Designing a nanobody against a DUF504 protein

The target is a DUF504 domain-containing protein from Nitrososphaerota.

Target sequence: MARKGRLEEIFSKALYADDAALYSVSYRDFENIVEVSLPEFVSLSENLQVIPQNRIVLVKKGNQILYRKHGY

Starting nanobody, numbered sequentially: QVQLVESGGGLVQAEGSLRLSCLVSGDISSSFSGGWYRQAPGKQREFVARISSSGFTIYADSVRGRFTISKDNSKKTLYLQMGSLQPEDTAVYYCRLGWYEDYWGQGTQVTVSS

Predicted starting complex, target first:
């Protein structure tokens, strides 16, 4: 089960306490799921301001799943 | 209301180049984000490239290194420079604005012959 506060905790740790380049974010863009690195996602989302969090479907560090949206 | 007009498509030989434009009219932010998508016959529409309001770009793996997305905020225009075109790039190309999925253009046909 994934929670919105969980994403904020994951991103804060990844950006300020870990190596963000080891993280990936998958988000829904129309009919596609697009996977980018966390640094790329931060740039794409204008520092996490403009992409609705409900578009995020998966966050990983390497092969470790840290967040998965229900039904994905 | 927002309207999108894609242009610049056409018939081109493999390895050729085209530049697509997407003119945006209506009430939009002075610095907009947007993207390009394409749909080949019998296939679902797929992501090609996106540019953020600040100018950060991402690309689908199939076009990375060959296509360049850009924009001109003052002209309210989104661009896609397509190089090293291949027959597999044949599709109708569409632009989208922001993260609002309600704004589709009519599309512009790109046909790449061998």
């Amino acid at each position: 089960m994934a929670r919105k506060g969980r994403l904020e905790e994951i991103f804060s740790k990844a950006l300020y306490a870990d190596d963000a380049a080891l993280y990936s974010v998958s988000y829904r863009d129309f009919e596609n799921i697009v996977e980018v690195s966390l640094p790329e996602f931060v740039s794409l989302s204008e520092n996490l301001q403009v992409i609705p969090q409900n578009r995020i479907v998966l966050v990983k560090k390497g092969n470790q799943i840290l967040y998965r949206k229900h039904g994905y | 209301q927002v309207q999108l007009v894609e242009s610049g498509g056409g018939l081109v030989q493999a390895e050729g180049s085209l530049r697509l434009s997407c003119l945006v009219s209506g009430d939009i932010s002075s610095s907009f984000s947007g993207g390009w998508y394409r749909q080949a016959p019998g296939k679902q529409r797929e992501f090609v490239a996106r540019i953020s309001s600040s100018g950060f770009t991402i690309y689908a793996d199939s076009v990375r290194g060959r296509f360049t997305i850009s924009k001109d905020n003052s002209k309210k225009t989104l661009y896609l420079q397509m190089g090293s075109l291949q027959p597999e790039d044949t599709a109708v190309y569409y632009c989208r604005l922001g993260w609002y999925e309600d704004y589709w253009g009519q599309g512009t046909q790109v046909t790449v012959s061998s």

All structures and binding changes here are computed predictions, not measurements.

1. Q: The nanobody's CDR2 serines S52, S53 and S54 hydrogen-bond to the target's E46, and S52 also touches target L44. Are S52L, S53R and S54T together predicted to enhance affinity, reduce it or leave it unchanged? A: To reduce it. No reliable pose emerges. Leucine cannot replace S52's hydroxyl bond, which may matter, but the three mutations cannot be separated.

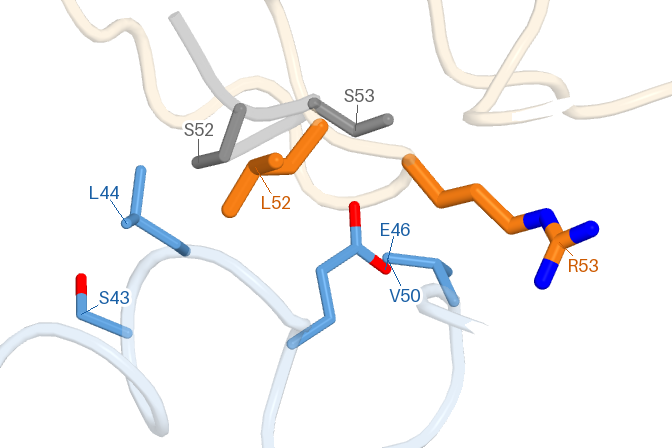
S52L and S53R near target L44 and E46, with old side chains gray, new ones orange and target residues blue. Throughout, dashed lines are the polar contacts of just the one model drawn; the text follows the consensus of the predictions, so the two can differ.

2. Q: In CDR2, I58 rests against target L44. In CDR3, R96 grazes target F30 and Y100 has no lasting contact. Is the I58L, R96K, Y100D variant predicted to outperform the starting design? A: Yes, and all three mutations carry forward. L58 now meets V36 on a target strand, K96 and D100 make no stable contacts, and S52 leaves target L44. Leucine may fit the hydrophobic patch better, though its contribution is not isolated.

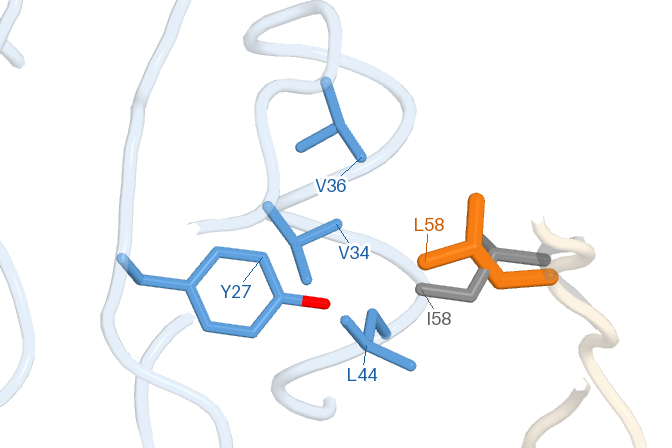
I58L beside target V34, V36 and L44.

3. Q: S54 skims target E46 and L58 touches target V36. CDR3's W99 lies against the target's Y27, L44, V50 and I51, with a backbone hydrogen bond to R55. Do S54E, L58G and W99Y strengthen predicted binding? A: No, it weakens greatly, with no credible pose. Shrinking two hydrophobic side chains and placing an acid near target E46 could each contribute.

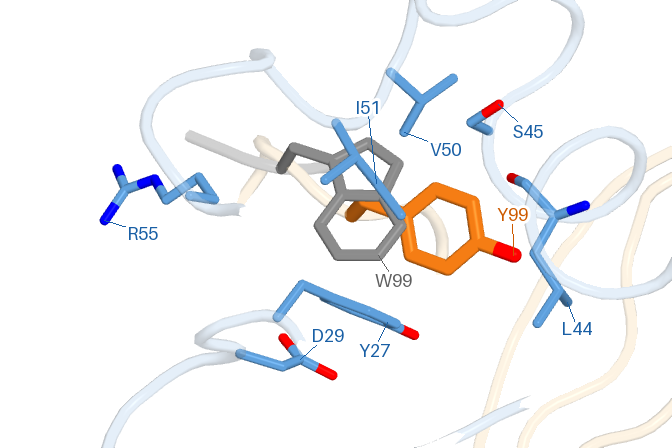
W99Y among target Y27, L44, V50 and I51.

4. Q: With S54 still skimming target E46 and W99 covering its hydrophobic patch, how do S54N and W99H affect predicted affinity? A: They reduce it sharply, and the model cannot place the nanobody confidently. Histidine, like tyrosine, probably covers too little of the patch, although both variants also alter S54.

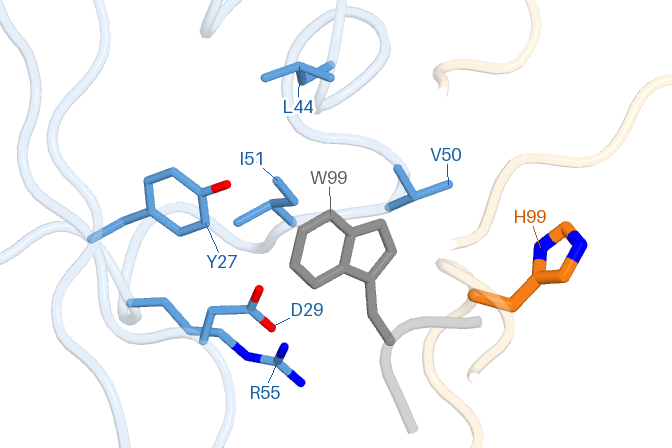
W99H among target Y27, L44, V50 and I51.

5. Q: CDR1's S33 has no regular contact with the target. Is S33R predicted to outperform the best design so far? A: No, they perform alike, so S33 stays. R33 forms a salt bridge with target E46 and touches target V50, while W99 reaches target D29. However, R45 loses its backbone bond to target E31 and R50 leaves target L44, so gains and losses may cancel.

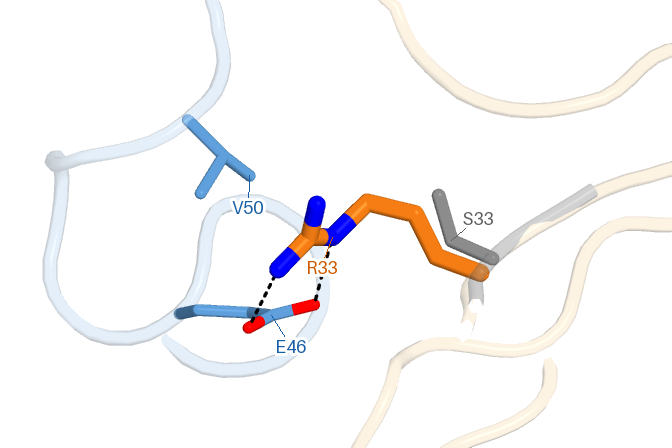
S33R beside target E46 and V50.

6. Q: CDR3's K96, D100 and D102 all lack persistent target contacts. Do K96R, D100F and D102G bring stronger predicted binding? A: No, it becomes much weaker, without a dependable pose. The old contacts do not explain this; a change in loop shape or charge might.

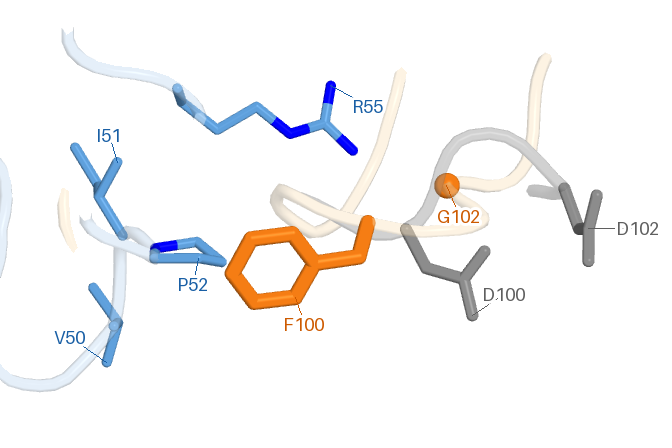
D100F and D102G, with target V50, I51, P52 and R55.

7. Q: L58 sits against target V36. Is L58R expected to raise affinity, lower it or be neutral? A: To lower it greatly. No convincing pose is found. A long, charged side chain likely suits this hydrophobic spot poorly.

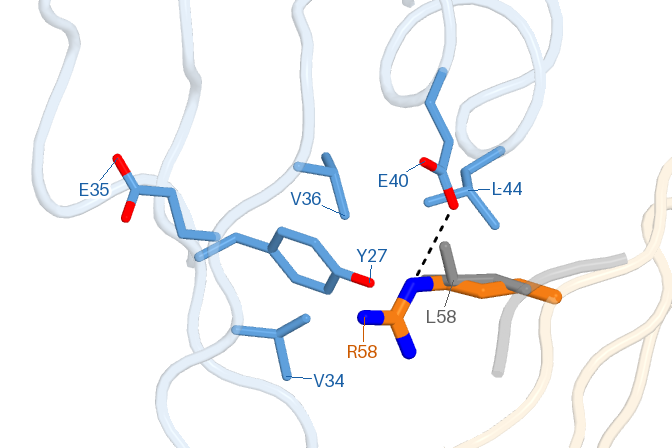
L58R near target V34, V36 and L44.

8. Q: CDR2's R50 leans on target L44. Does the R50H variant beat the best design so far in predicted binding? A: No, it falls far short, and its placement is uncertain. Histidine is shorter and mostly uncharged, so it probably lacks the reach and charge that let arginine pair with target D29 in the starting design.

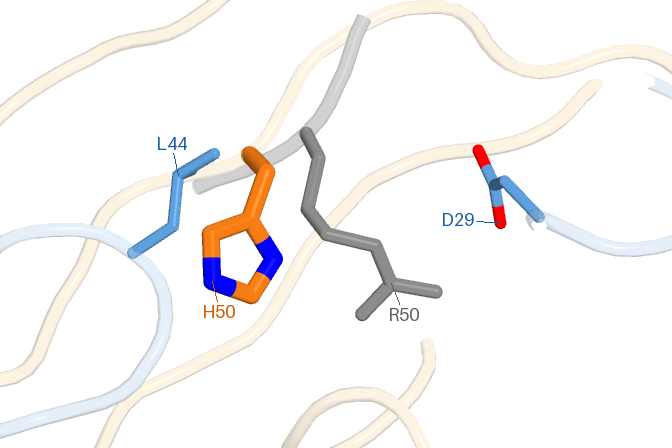
R50H with target D29 and L44.

9. Q: CDR1's G34 has no stable target contact, while CDR3's E101 forms a salt bridge with target R28 and touches target F30. Do G34A and E101D strengthen predicted binding? A: Yes, and both are kept. A34 stays off the target. D101 retains F30 and bridges both target R28 and R55, despite lying near the like-charged target D29. K96 gains a salt bridge to that aspartate, W99 touches it too, and S52 regains target L44, though R45 loses its backbone bond to target E31. The shorter acid seems to fit this charged cluster better.

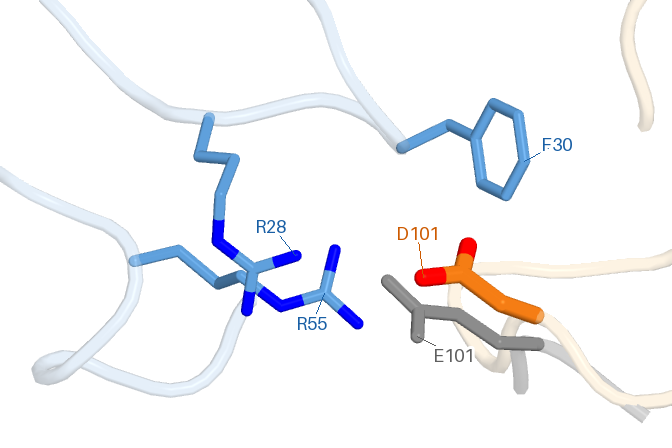
E101D beside target R28, F30 and R55.

10. Q: S53 and S54 hydrogen-bond to target E46, and L58 now touches target V36 and L44. Are S53G, S54T and L58M predicted to help affinity, hurt it or make no difference? A: To hurt it. G53 keeps its backbone bond, but T54 merely rests against E46, and S52 loses its bond there. M58 retains only V36. Y37 gains target F30, which apparently cannot offset the thinner hydrogen bonding and packing.

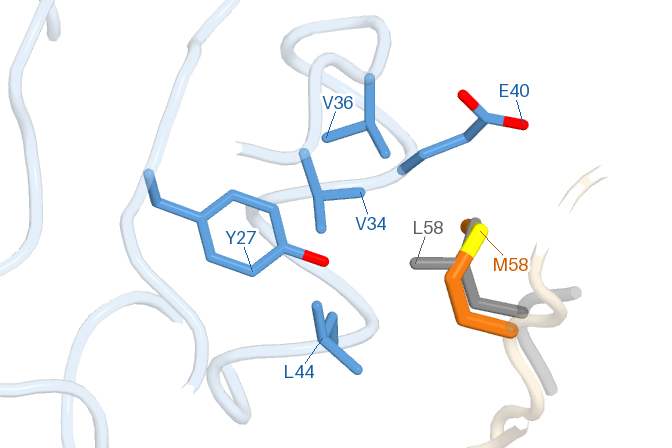
L58M near target V34, V36 and L44.

11. Q: S52 touches target L44 and hydrogen-bonds to target E46, while L58 spans target V36 and L44. Is the S52T, L58F variant predicted to outperform the best design so far? A: No, it underperforms badly. F58 adds target V34 and S53 gains a bond to E46, but T52 touches E46 without bonding. S54 loses its backbone bond there, R50 its salt bridge to target D29, and F47 its packing against target N32. The extra bulk may displace neighbouring contacts.

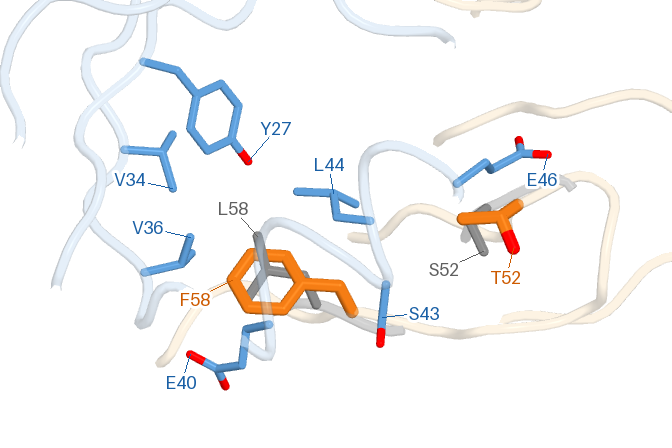
L58F and S52T with target V34, V36, L44 and E46.

12. Q: D101 bridges target R28 and R55 and touches target F30. Does D101E give stronger predicted binding? A: No, it weakens. E101 keeps R28 and F30 but loses R55. K96's bridge to target D29 also goes, along with F47's packing against target N32 and S52's against target L44. This lone reversal supports aspartate's role in variant 9: one extra methylene appears to disturb the charge network.

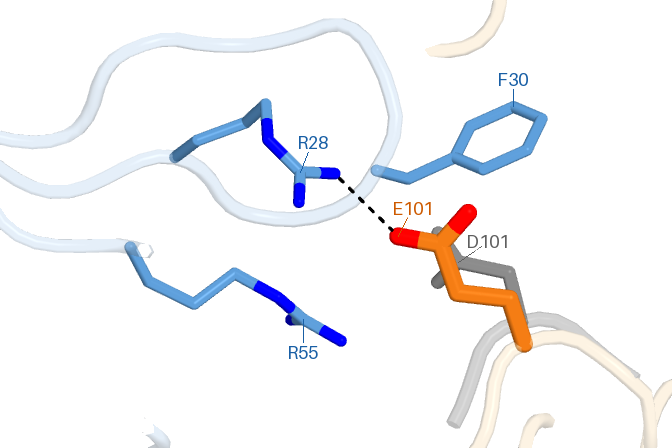
D101E beside target R28, F30 and R55.

13. Q: R50 now pairs with target D29 and touches target L44. Is R50S predicted to enhance affinity, reduce it or be neutral? A: To reduce it severely. S50 makes no lasting contact, and the nanobody adopts a different pose. As with histidine, losing arginine's length and charge seems to remove an anchor.

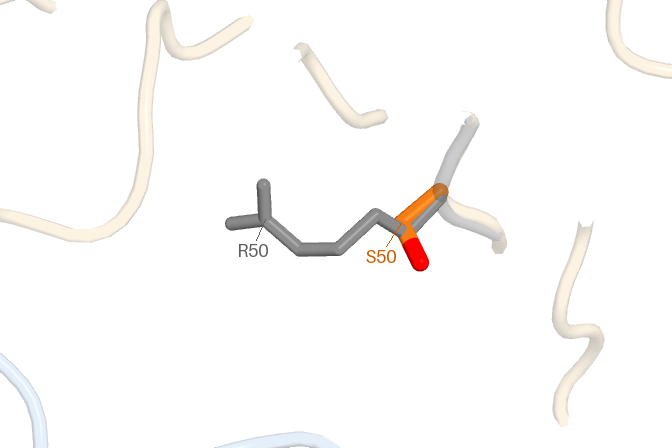
R50S, with the earlier binder overlaid on this variant's pose and no target residues drawn.

14. Q: S53 binds target E46 through a backbone hydrogen bond. Is S53I predicted to outperform the best design so far? A: Yes, and it is adopted. I53 preserves that bond and also packs against E46. Because the bond needs no serine hydroxyl, isoleucine can apparently add contact at little cost.

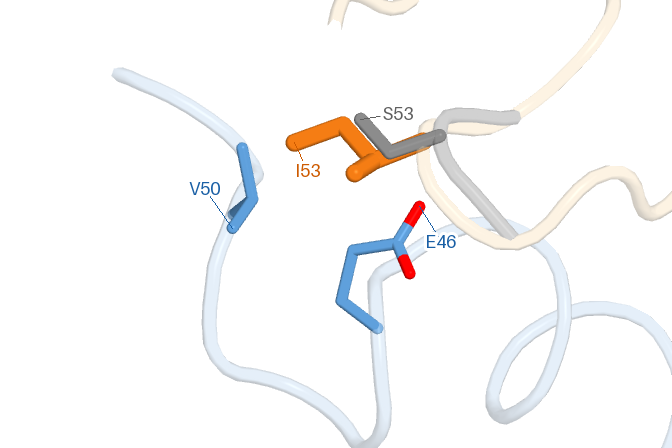
S53I beside target E46 and V50.

15. Q: I53 bonds to and packs against target E46, D101 engages target R28, R55 and F30, and D102 has no steady partner. Do I53S, D101E and D102G strengthen predicted binding? A: No, it drops steeply. S53 keeps only the backbone bond, E101 keeps only R55, and G102 stays out of contact. K96 and W99 both lose target D29. Undoing two favorable mutations probably explains much of this, leaving D102G's share unknown.

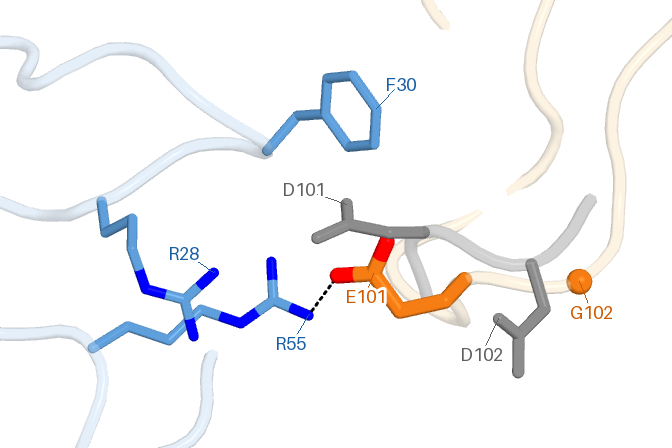
D101E and D102G with target R28, F30 and R55.

16. Q: R50 and K96 both pair with target D29. R50 also touches target L44, K96 lies near the like-charged target R55, and CDR2's F56 covers the target's helical E40, S43 and L44. How do R50K, F56L and K96H affect predicted affinity? A: They reduce it greatly, leaving no trustworthy pose. Altering both salt bridges while removing an aromatic ring may be too much, but no single mutation can be blamed.

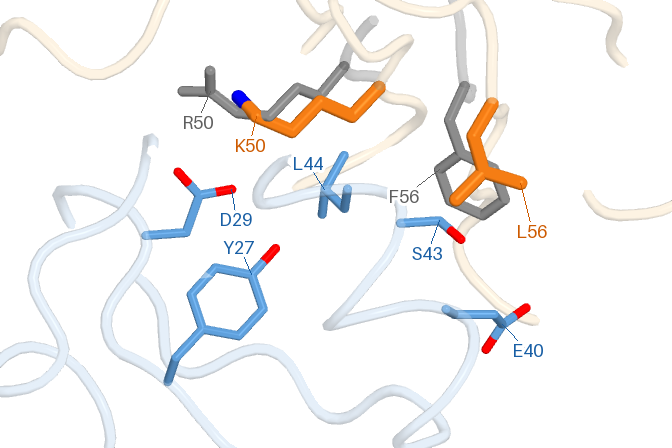
F56L and R50K with target D29, E40, S43 and L44.

The best design overall is variant 14, carrying G34A, S53I, I58L, R96K, Y100D and E101D. Its predicted binding is far better than the starting design's, with moderate confidence in the modelled interface.

Final sequence: QVQLVESGGGLVQAEGSLRLSCLVSGDISSSFSAGWYRQAPGKQREFVARISISGFTLYADSVRGRFTISKDNSKKTLYLQMGSLQPEDTAVYYCKLGWDDDYWGQGTQVTVSS

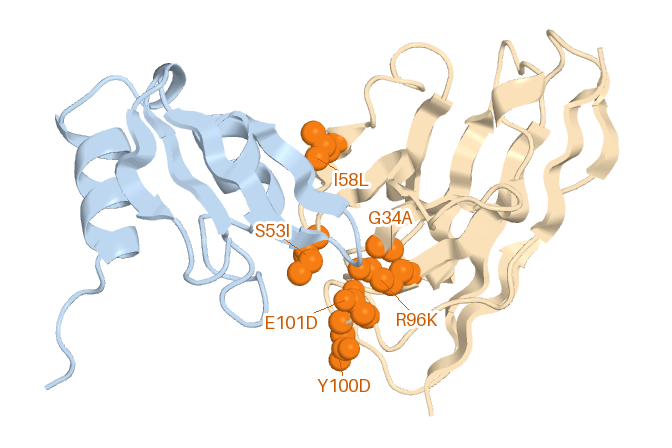
The final complex, with the target pale blue, the nanobody pale orange and mutated side chains as orange spheres.

What does this target want? The predictions favor hydrophobic cover around its L44: tryptophan at nanobody position 99, leucine at 58 and the original phenylalanine at 56, though only position 58 was varied alone. Its charged cluster favors arginine at 50 and lysine at 96 facing target D29, with aspartate at 101 bridging target R28 and R55. Around target E46, the modelled preference is for small hydrogen-bonding serines at 52 and 54, and isoleucine at 53 for packing. The untested framework residues Y37, R45, F47 and W104 complete the interface along target D29, F30 and N32.

The predictions argue against shortening R50, putting arginine at 58 or lengthening D101. Variants with smaller rings at 99 or bulkier residues at 52 also fare poorly, though always alongside other mutations. Added contacts appear most useful when the existing ones survive.